# A nanobody against an acidic helix and loop of a KHA domain

This site asks a binder to cover glutamates that are costly to strip of water, alongside nonpolar side chains and the exposed backbone of a loop. The target is a KHA domain-containing protein from asterids, and the binder is a 125-residue nanobody.

Target sequence: MMAEKAYKRKCTVYPFHPWDRKDNTKHGVVLWVPHSIEALVESAVEHLKVSMDSFLFLTEDAAKILDVNMICDNQKLYLITESQ

Starting nanobody: QVQLVESGGGLVQTGGSLRLSCAASGRTSRIRKVGWFRQAPGKEREFVSSISIGFGYTFYANSVKGRFTISRDNAKNTVYLQMNSLKAEDTAVYYCAAALLFVSYAYLQRGAKYWGQGTQVTVSS

Here is the predicted structure of the unmutated complex.
């Protein structure tokens, strides 16, 4: 069994693109990493108070994260609408 | 296209129970959240409860916490509202609503694209 699934991981989710640094007045939220990317976006929209018809989680380097198993503990994630 | 059909309403005495059903049909794969709202005569429609379709996060209005339970049967594309310890102030038309957006429960009323026809719940003494 994968060790990551036996241990709780947390991430910080920001509601903006990782390269959008100009007006960083919006705060991120710290969330436990659930067992699916869909559960993560559901939790994120509740806590960030945003809405979106599609979503994408990015790393600081704007690389796509499509599977929660790719999320490291304490990782920063950037949640954007896929069409933006 | 999504169609929502509520059922399970009726007349019940104070302290009684009802279970409402919201059956979704059509292109249901894009539904992200389902919720229940209610509207009593002369009042604005108000949020009752919601459930996210992916993980199943649930939220409840303070007036119904501990008495109402929302749940989902994934196999039937049906969301339920179990209403226990009913009070006269629960009398209303109950509507289910579905959003195709990932959206907080607080914005579900504006974010919902599909609404059912409503089912009457009447709680008598």
């Amino acid at each position: 069994m994968m060790a990551e699934k036996a241990y709780k991981r947390k991430c910080t989710v920001y509601p903006f693109h990782p390269w959008d640094r100009k007006d960083n007045t919006k705060h991120g939220v710290v969330l436990w990493v659930p067992h699916s990317i869909e559960a993560l976006v559901e939790s994120a929209v509740e806590h960030l108070k945003v809405s979106m018809d599609s979503f994408l989680f990015l790393t600081e380097d704007a690389a796509k994260i499509l599977d929660v198993n790719m999320i490291c503990d304490n990782q920063k994630l950037y949640l954007i609408t896929e069409s933006q | 296209q999504v169609q929502l059909v509520e059922s399970g309403g009726g007349l019940v005495q104070t302290g009684g129970s009802l279970r409402l059903s919201c059956a979704a049909s059509g292109r249901t794969s894009r539904i992200r959240k389902v919720g229940w709202f209610r509207q009593a005569p002369g009042k604005e429609r108000e949020f009752v409860s919601s459930i996210s379709i992916g993980f199943g996060y649930t939220f409840y209005a303070n007036s119904v916490k501990g008495r109402f339970t929302i749940s989902r049967d994934n196999a039937k594309n049906t969301v339920y509202l179990q209403m226990n310890s009913l009070k006269a102030e629960d009398t209303a038309v109950y509507y289910c609503a579905a959003a195709l957006l990932f959206v907080s429960y607080a914005y579900l009323q504006r974010g919902a694209k599909y609404w059912g026809q409503g089912t009457q719940v009447t709680v008598s003494s």

All structures and effects described here are computed predictions, and none has been measured in a laboratory. Numbering runs sequentially along each chain rather than following an antibody scheme.

At the start, CDR2 lies against the target helix around E42, K33 in CDR1 forms a salt bridge with target E46, and CDR3 extends from the helix along target loop K49–F55. Each mutant is compared with the parent sequence, the best design at that point.

## G111→K

Binder G111, in CDR3, has no stable contact with the target. With lysine, the modelled interaction gets stronger, and the mutation is carried forward. K111 only grazes target S51, which hardly explains the gain, although positive charge may suit this acidic site.

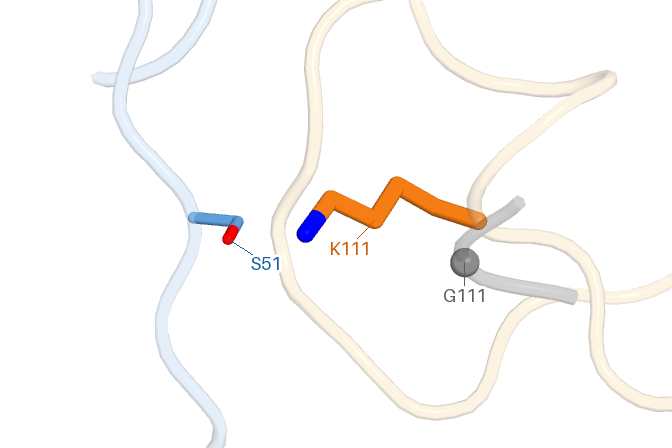
G111→K beside target S51, with the old residue in gray, the new one in orange and target residues in blue. Throughout, dashed lines are the polar contacts of just the one model drawn; the text follows the consensus of the predictions, so the two can differ.

## Y57→R

In CDR2, Y57 rests on target A39, E42 and S43 and hydrogen-bonds to the A39 backbone. Arginine is disfavored by the calculation. It retains only the S43 contact, and binder F102 loses its packing on target E42. Positive charge apparently cannot replace the fit of the phenol against the helix.

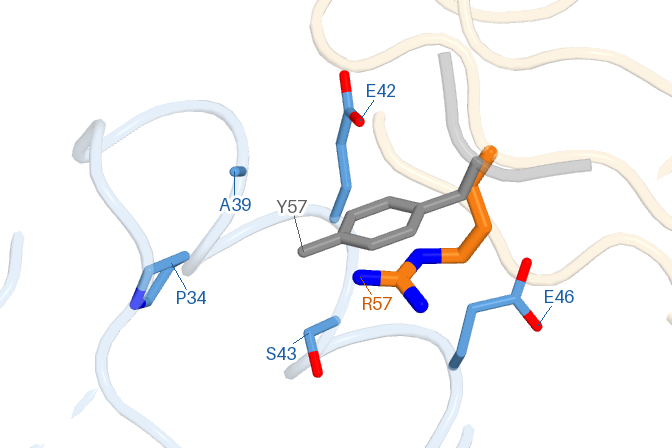
Y57→R with target P34, A39, E42, S43 and E46.

## F55→E

The binder's F55, in CDR2, lies against target A39 while its backbone hydrogen-bonds to target E42. Glutamate is predicted to be severely damaging. Both contacts survive, so they do not explain the loss. A likely cause is the exchange of a nonpolar ring for a negative charge close to E42.

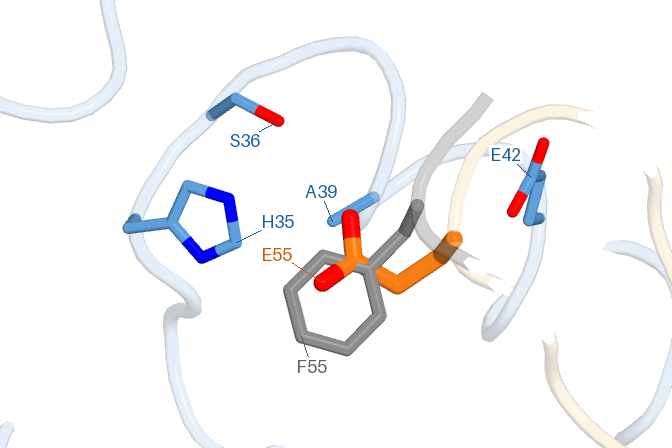
F55→E with target H35, S36, A39 and E42.

## Y105→T

CDR3 residue Y105 engages target E46 through a backbone hydrogen bond. The predicted effect of threonine is positive, and T105 joins the parent sequence. It keeps that bond and adds one from its hydroxyl, while binder S104 gives up its own bond to E46. The short side chain probably lets hydroxyl and backbone hold the same carboxylate.

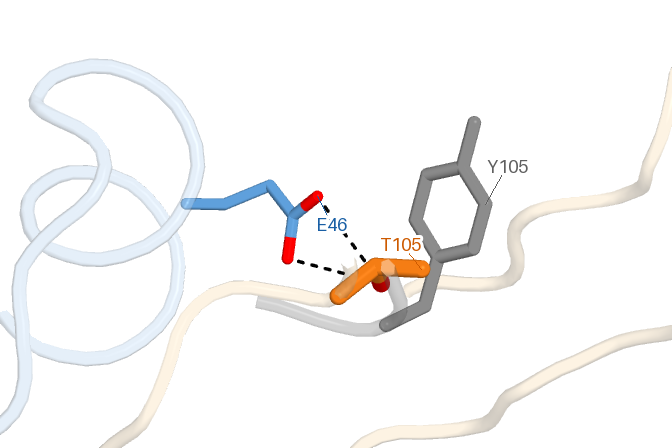
Y105→T beside target E46.

## Y107→L

Further along CDR3, Y107 leans on target K49. Leucine is expected to enhance affinity and is retained. It contacts target V50 instead, and binder K111 settles against target S51. A compact aliphatic group may fit this stretch of loop more closely than the ring.

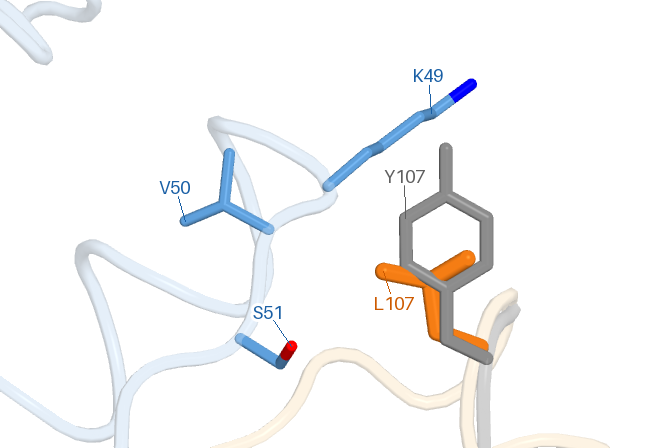
Y107→L with target K49, V50 and S51.

## S52→R

S52, in CDR2, touches target E42 and hydrogen-bonds to it. With arginine, the modelled interaction gets much weaker. R52 still touches E42, but the bond disappears, as do those from the binder's G54 and F55 backbones to E42 and from Y57 to target A39. Binder F102 gains contact with target M52 and D53. The long side chain seems to disrupt a hydrogen-bond network built around a small one.

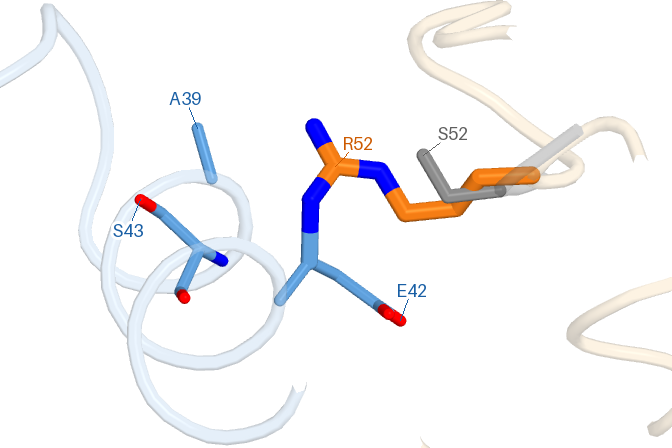
S52→R with target A39, E42 and S43.

## S104→I

CDR3 residue S104 now sits against target E46 and K49 and shares a backbone hydrogen bond with target V50. Isoleucine is strongly disfavored by the calculation. No reliable binding arrangement emerges, so crowding by the branched side chain is only a hypothesis.

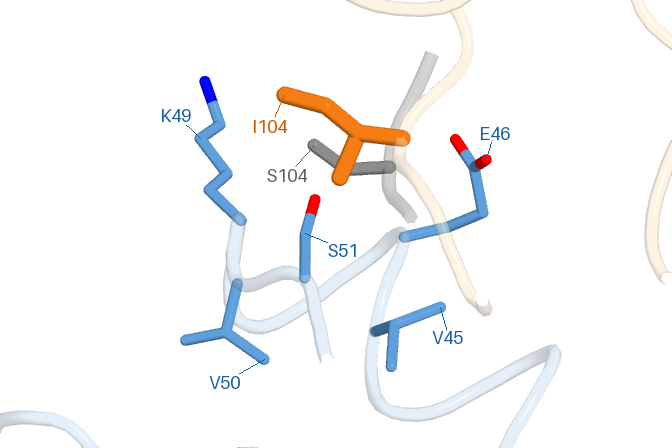
S104→I with target V45, E46, K49, V50 and S51.

## S104→M

Flexible, unbranched methionine replaces the same serine beside target E46, K49 and V50. The predicted effect is strongly negative. Again the binder cannot be placed with confidence. Flexibility brings no rescue, suggesting a problem of size or of the missing hydroxyl.

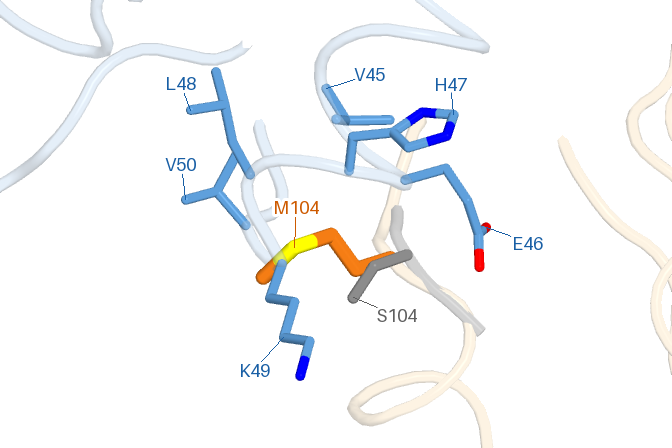
S104→M laid onto the earlier design's pose, with target residues V45 through V50.

## F102→R

In CDR3, F102 covers target V41, E42, V45 and F55, and its backbone pairs with that of target M52. Arginine is expected to reduce affinity sharply. It keeps the backbone pairing and the V41 and F55 contacts and bonds to the target D53 backbone, but leaves E42 and V45. Binder K111 also parts from target S51. Placing a charge in this largely nonpolar patch probably costs more than the new bond returns.

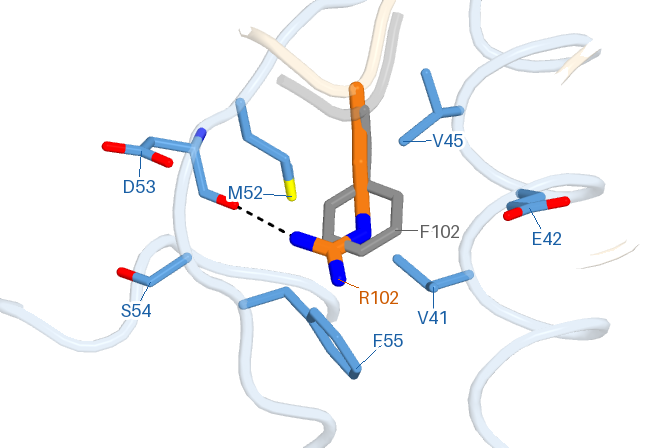
F102→R with target V41, E42, V45, M52, D53 and F55.

## F55→W

Tryptophan enlarges the binder's F55 ring, which rests on target A39 beside a backbone bond to target E42. The modelled interaction gets weaker. W55 preserves both contacts and adds packing on E42, but binder Y57 loses its packing and hydrogen bond at A39. The larger ring appears to gain surface at its neighbor's expense.

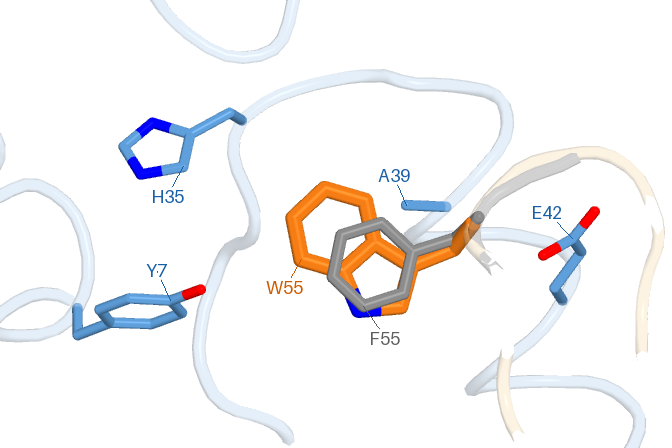
F55→W with target Y7, H35, A39 and E42.

## S52→Y

Binder S52, a hydrogen-bond partner of target E42, becomes tyrosine. This mutant is disfavored by the calculation. Y52 touches target E42 and E46, bonding to E46 and the E42 backbone, and binder F55, G56 and L101 gain contacts. However, Y57 loses its bond to target A39, F102 its contact with E42, and K111 its contact with target S51. As with arginine, bulk seems to rearrange the interface, though the new bonds may partly compensate.

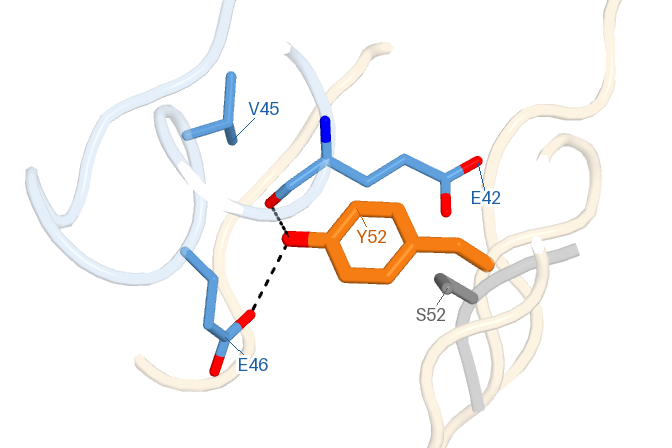
S52→Y with target E42, V45 and E46.

## S104→T

Threonine adds a methyl group to binder S104, next to target E46, K49 and V50, and preserves the hydroxyl. It is predicted to be highly damaging, and the model finds no dependable placement. Together with isoleucine and methionine, this suggests that the position lacks room for anything larger than serine.

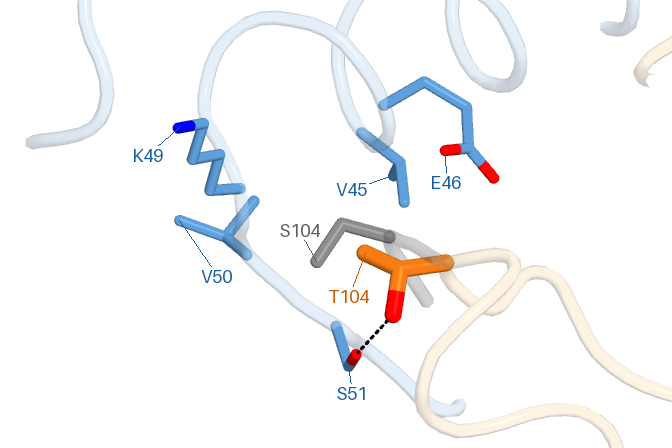
S104→T with target V45, E46, K49, V50 and S51.

## L101→T

L101, in CDR3, only brushes target S51, M52 and D53. Threonine is predicted to be tolerated, with essentially no change, and the parent sequence keeps leucine. T101 hydrogen-bonds to S51 and lies against M52 and D53, while binder F102 loses contact with target E42. These gains and losses may cancel.

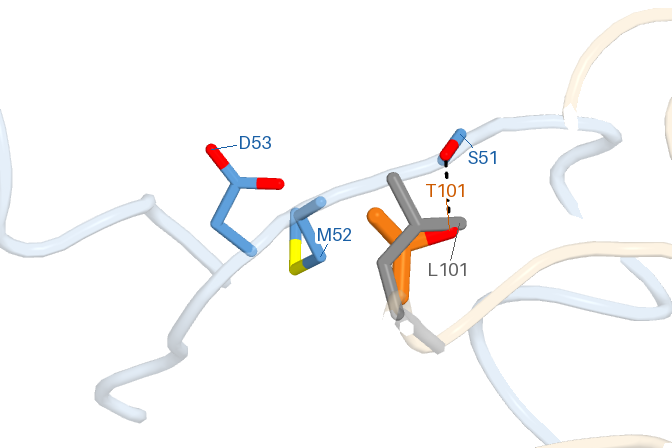
L101→T with target S51, M52 and D53.

## F102→M

Methionine replaces the binder's F102 ring over target V41, E42, V45 and F55. The predicted effect is negative. M102 keeps the backbone bond to target M52 and most of the packing, trading E42 for target M52 and S54. Binder S52 loses its packing on E42, and K111 on target S51. Nonpolar character probably makes this milder than arginine, while a rigid ring fills the patch better.

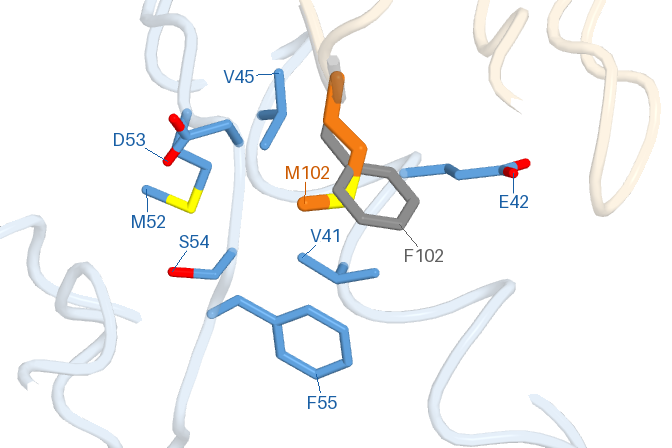
F102→M with target V41, E42, V45, M52, S54 and F55.

## L107→A

Binder L107 lies against target V50, and alanine trims it to a methyl group. The mutation is expected to reduce affinity. A107 makes no lasting contact, and although binder L101 gains packing on target M52, S104 loses its backbone bond to V50 and K111 leaves target S51. Leucine may therefore help seat the surrounding CDR3 segment.

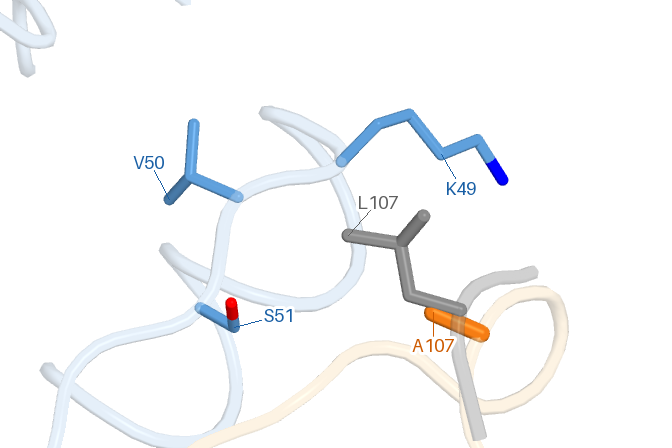
L107→A with target K49, V50 and S51.

## G56→H

G56, in CDR2, has only glancing contact with target E42. With histidine, the modelled interaction gets far weaker. H56 has no consistent target partner, and binder K111 loses its packing on target S51. These changes scarcely account for so large an effect; the loop may need a backbone conformation that glycine adopts easily.

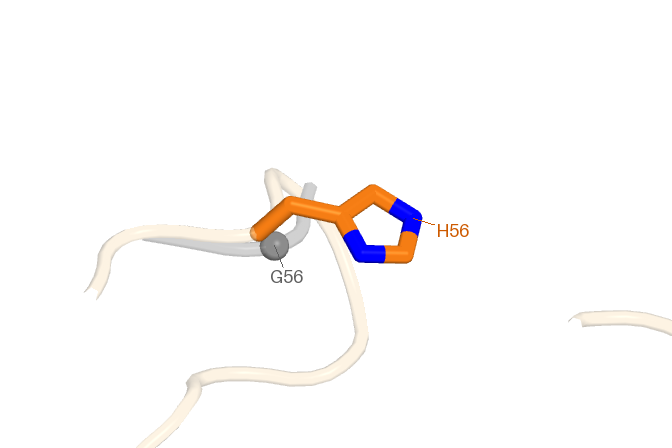
G56→H, with no target residue close enough to be drawn.

## Y57→P

Proline replaces binder Y57, which spans target A39, E42 and S43 and bonds to the A39 backbone. The calculation heavily disfavors it. P57 holds none of these contacts, binder G54 loses its backbone bond to E42, and K111 separates from target S51. Beyond removing the phenol, as arginine does, proline probably distorts the CDR2 backbone.

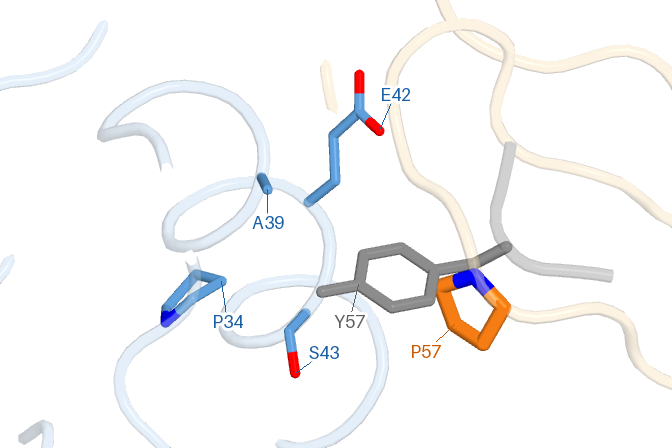
Y57→P with target P34, A39, E42 and S43.

## G111→K/Y105→T/Y107→L

The best design overall carries G111→K/Y105→T/Y107→L, all in CDR3. Its modelled interaction is much stronger than that of the starting nanobody, and its interface is predicted with confidence.

Final nanobody: QVQLVESGGGLVQTGGSLRLSCAASGRTSRIRKVGWFRQAPGKEREFVSSISIGFGYTFYANSVKGRFTISRDNAKNTVYLQMNSLKAEDTAVYYCAAALLFVSTALLQRKAKYWGQGTQVTVSS

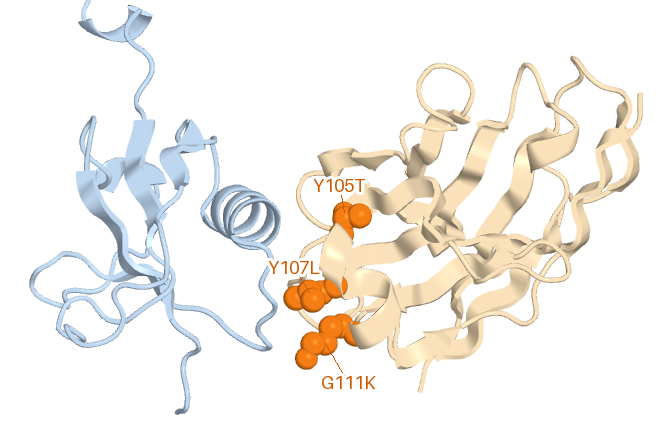
The final complex, with the target in pale blue, the binder in pale orange and the side chains that differ from the start as orange spheres.

## What this target wants from a binder

At the target's glutamates, the predictions favor short hydroxyl side chains and backbone hydrogen bonds. Binder S52 and the G54 and F55 backbones hold target E42, while T105 holds target E46. Binder K33 and F59 also meet E46, but their importance is untested.

For packing, the predictions favor phenylalanine at binder position 102 over target V41, V45 and F55, phenylalanine at 55 and tyrosine at 57 against target A39, and leucine at 107 against target V50. Lysine is preferred to glycine at 111, and position 101 accepts leucine or threonine.

They argue against enlarging binder S52, G56 or S104, shortening L107, placing an acid or a larger ring at 55, and putting proline at 57. Despite the site's acidity, arginine is disfavored at 52, 57 and 102, where local fit appears to matter more than complementary charge.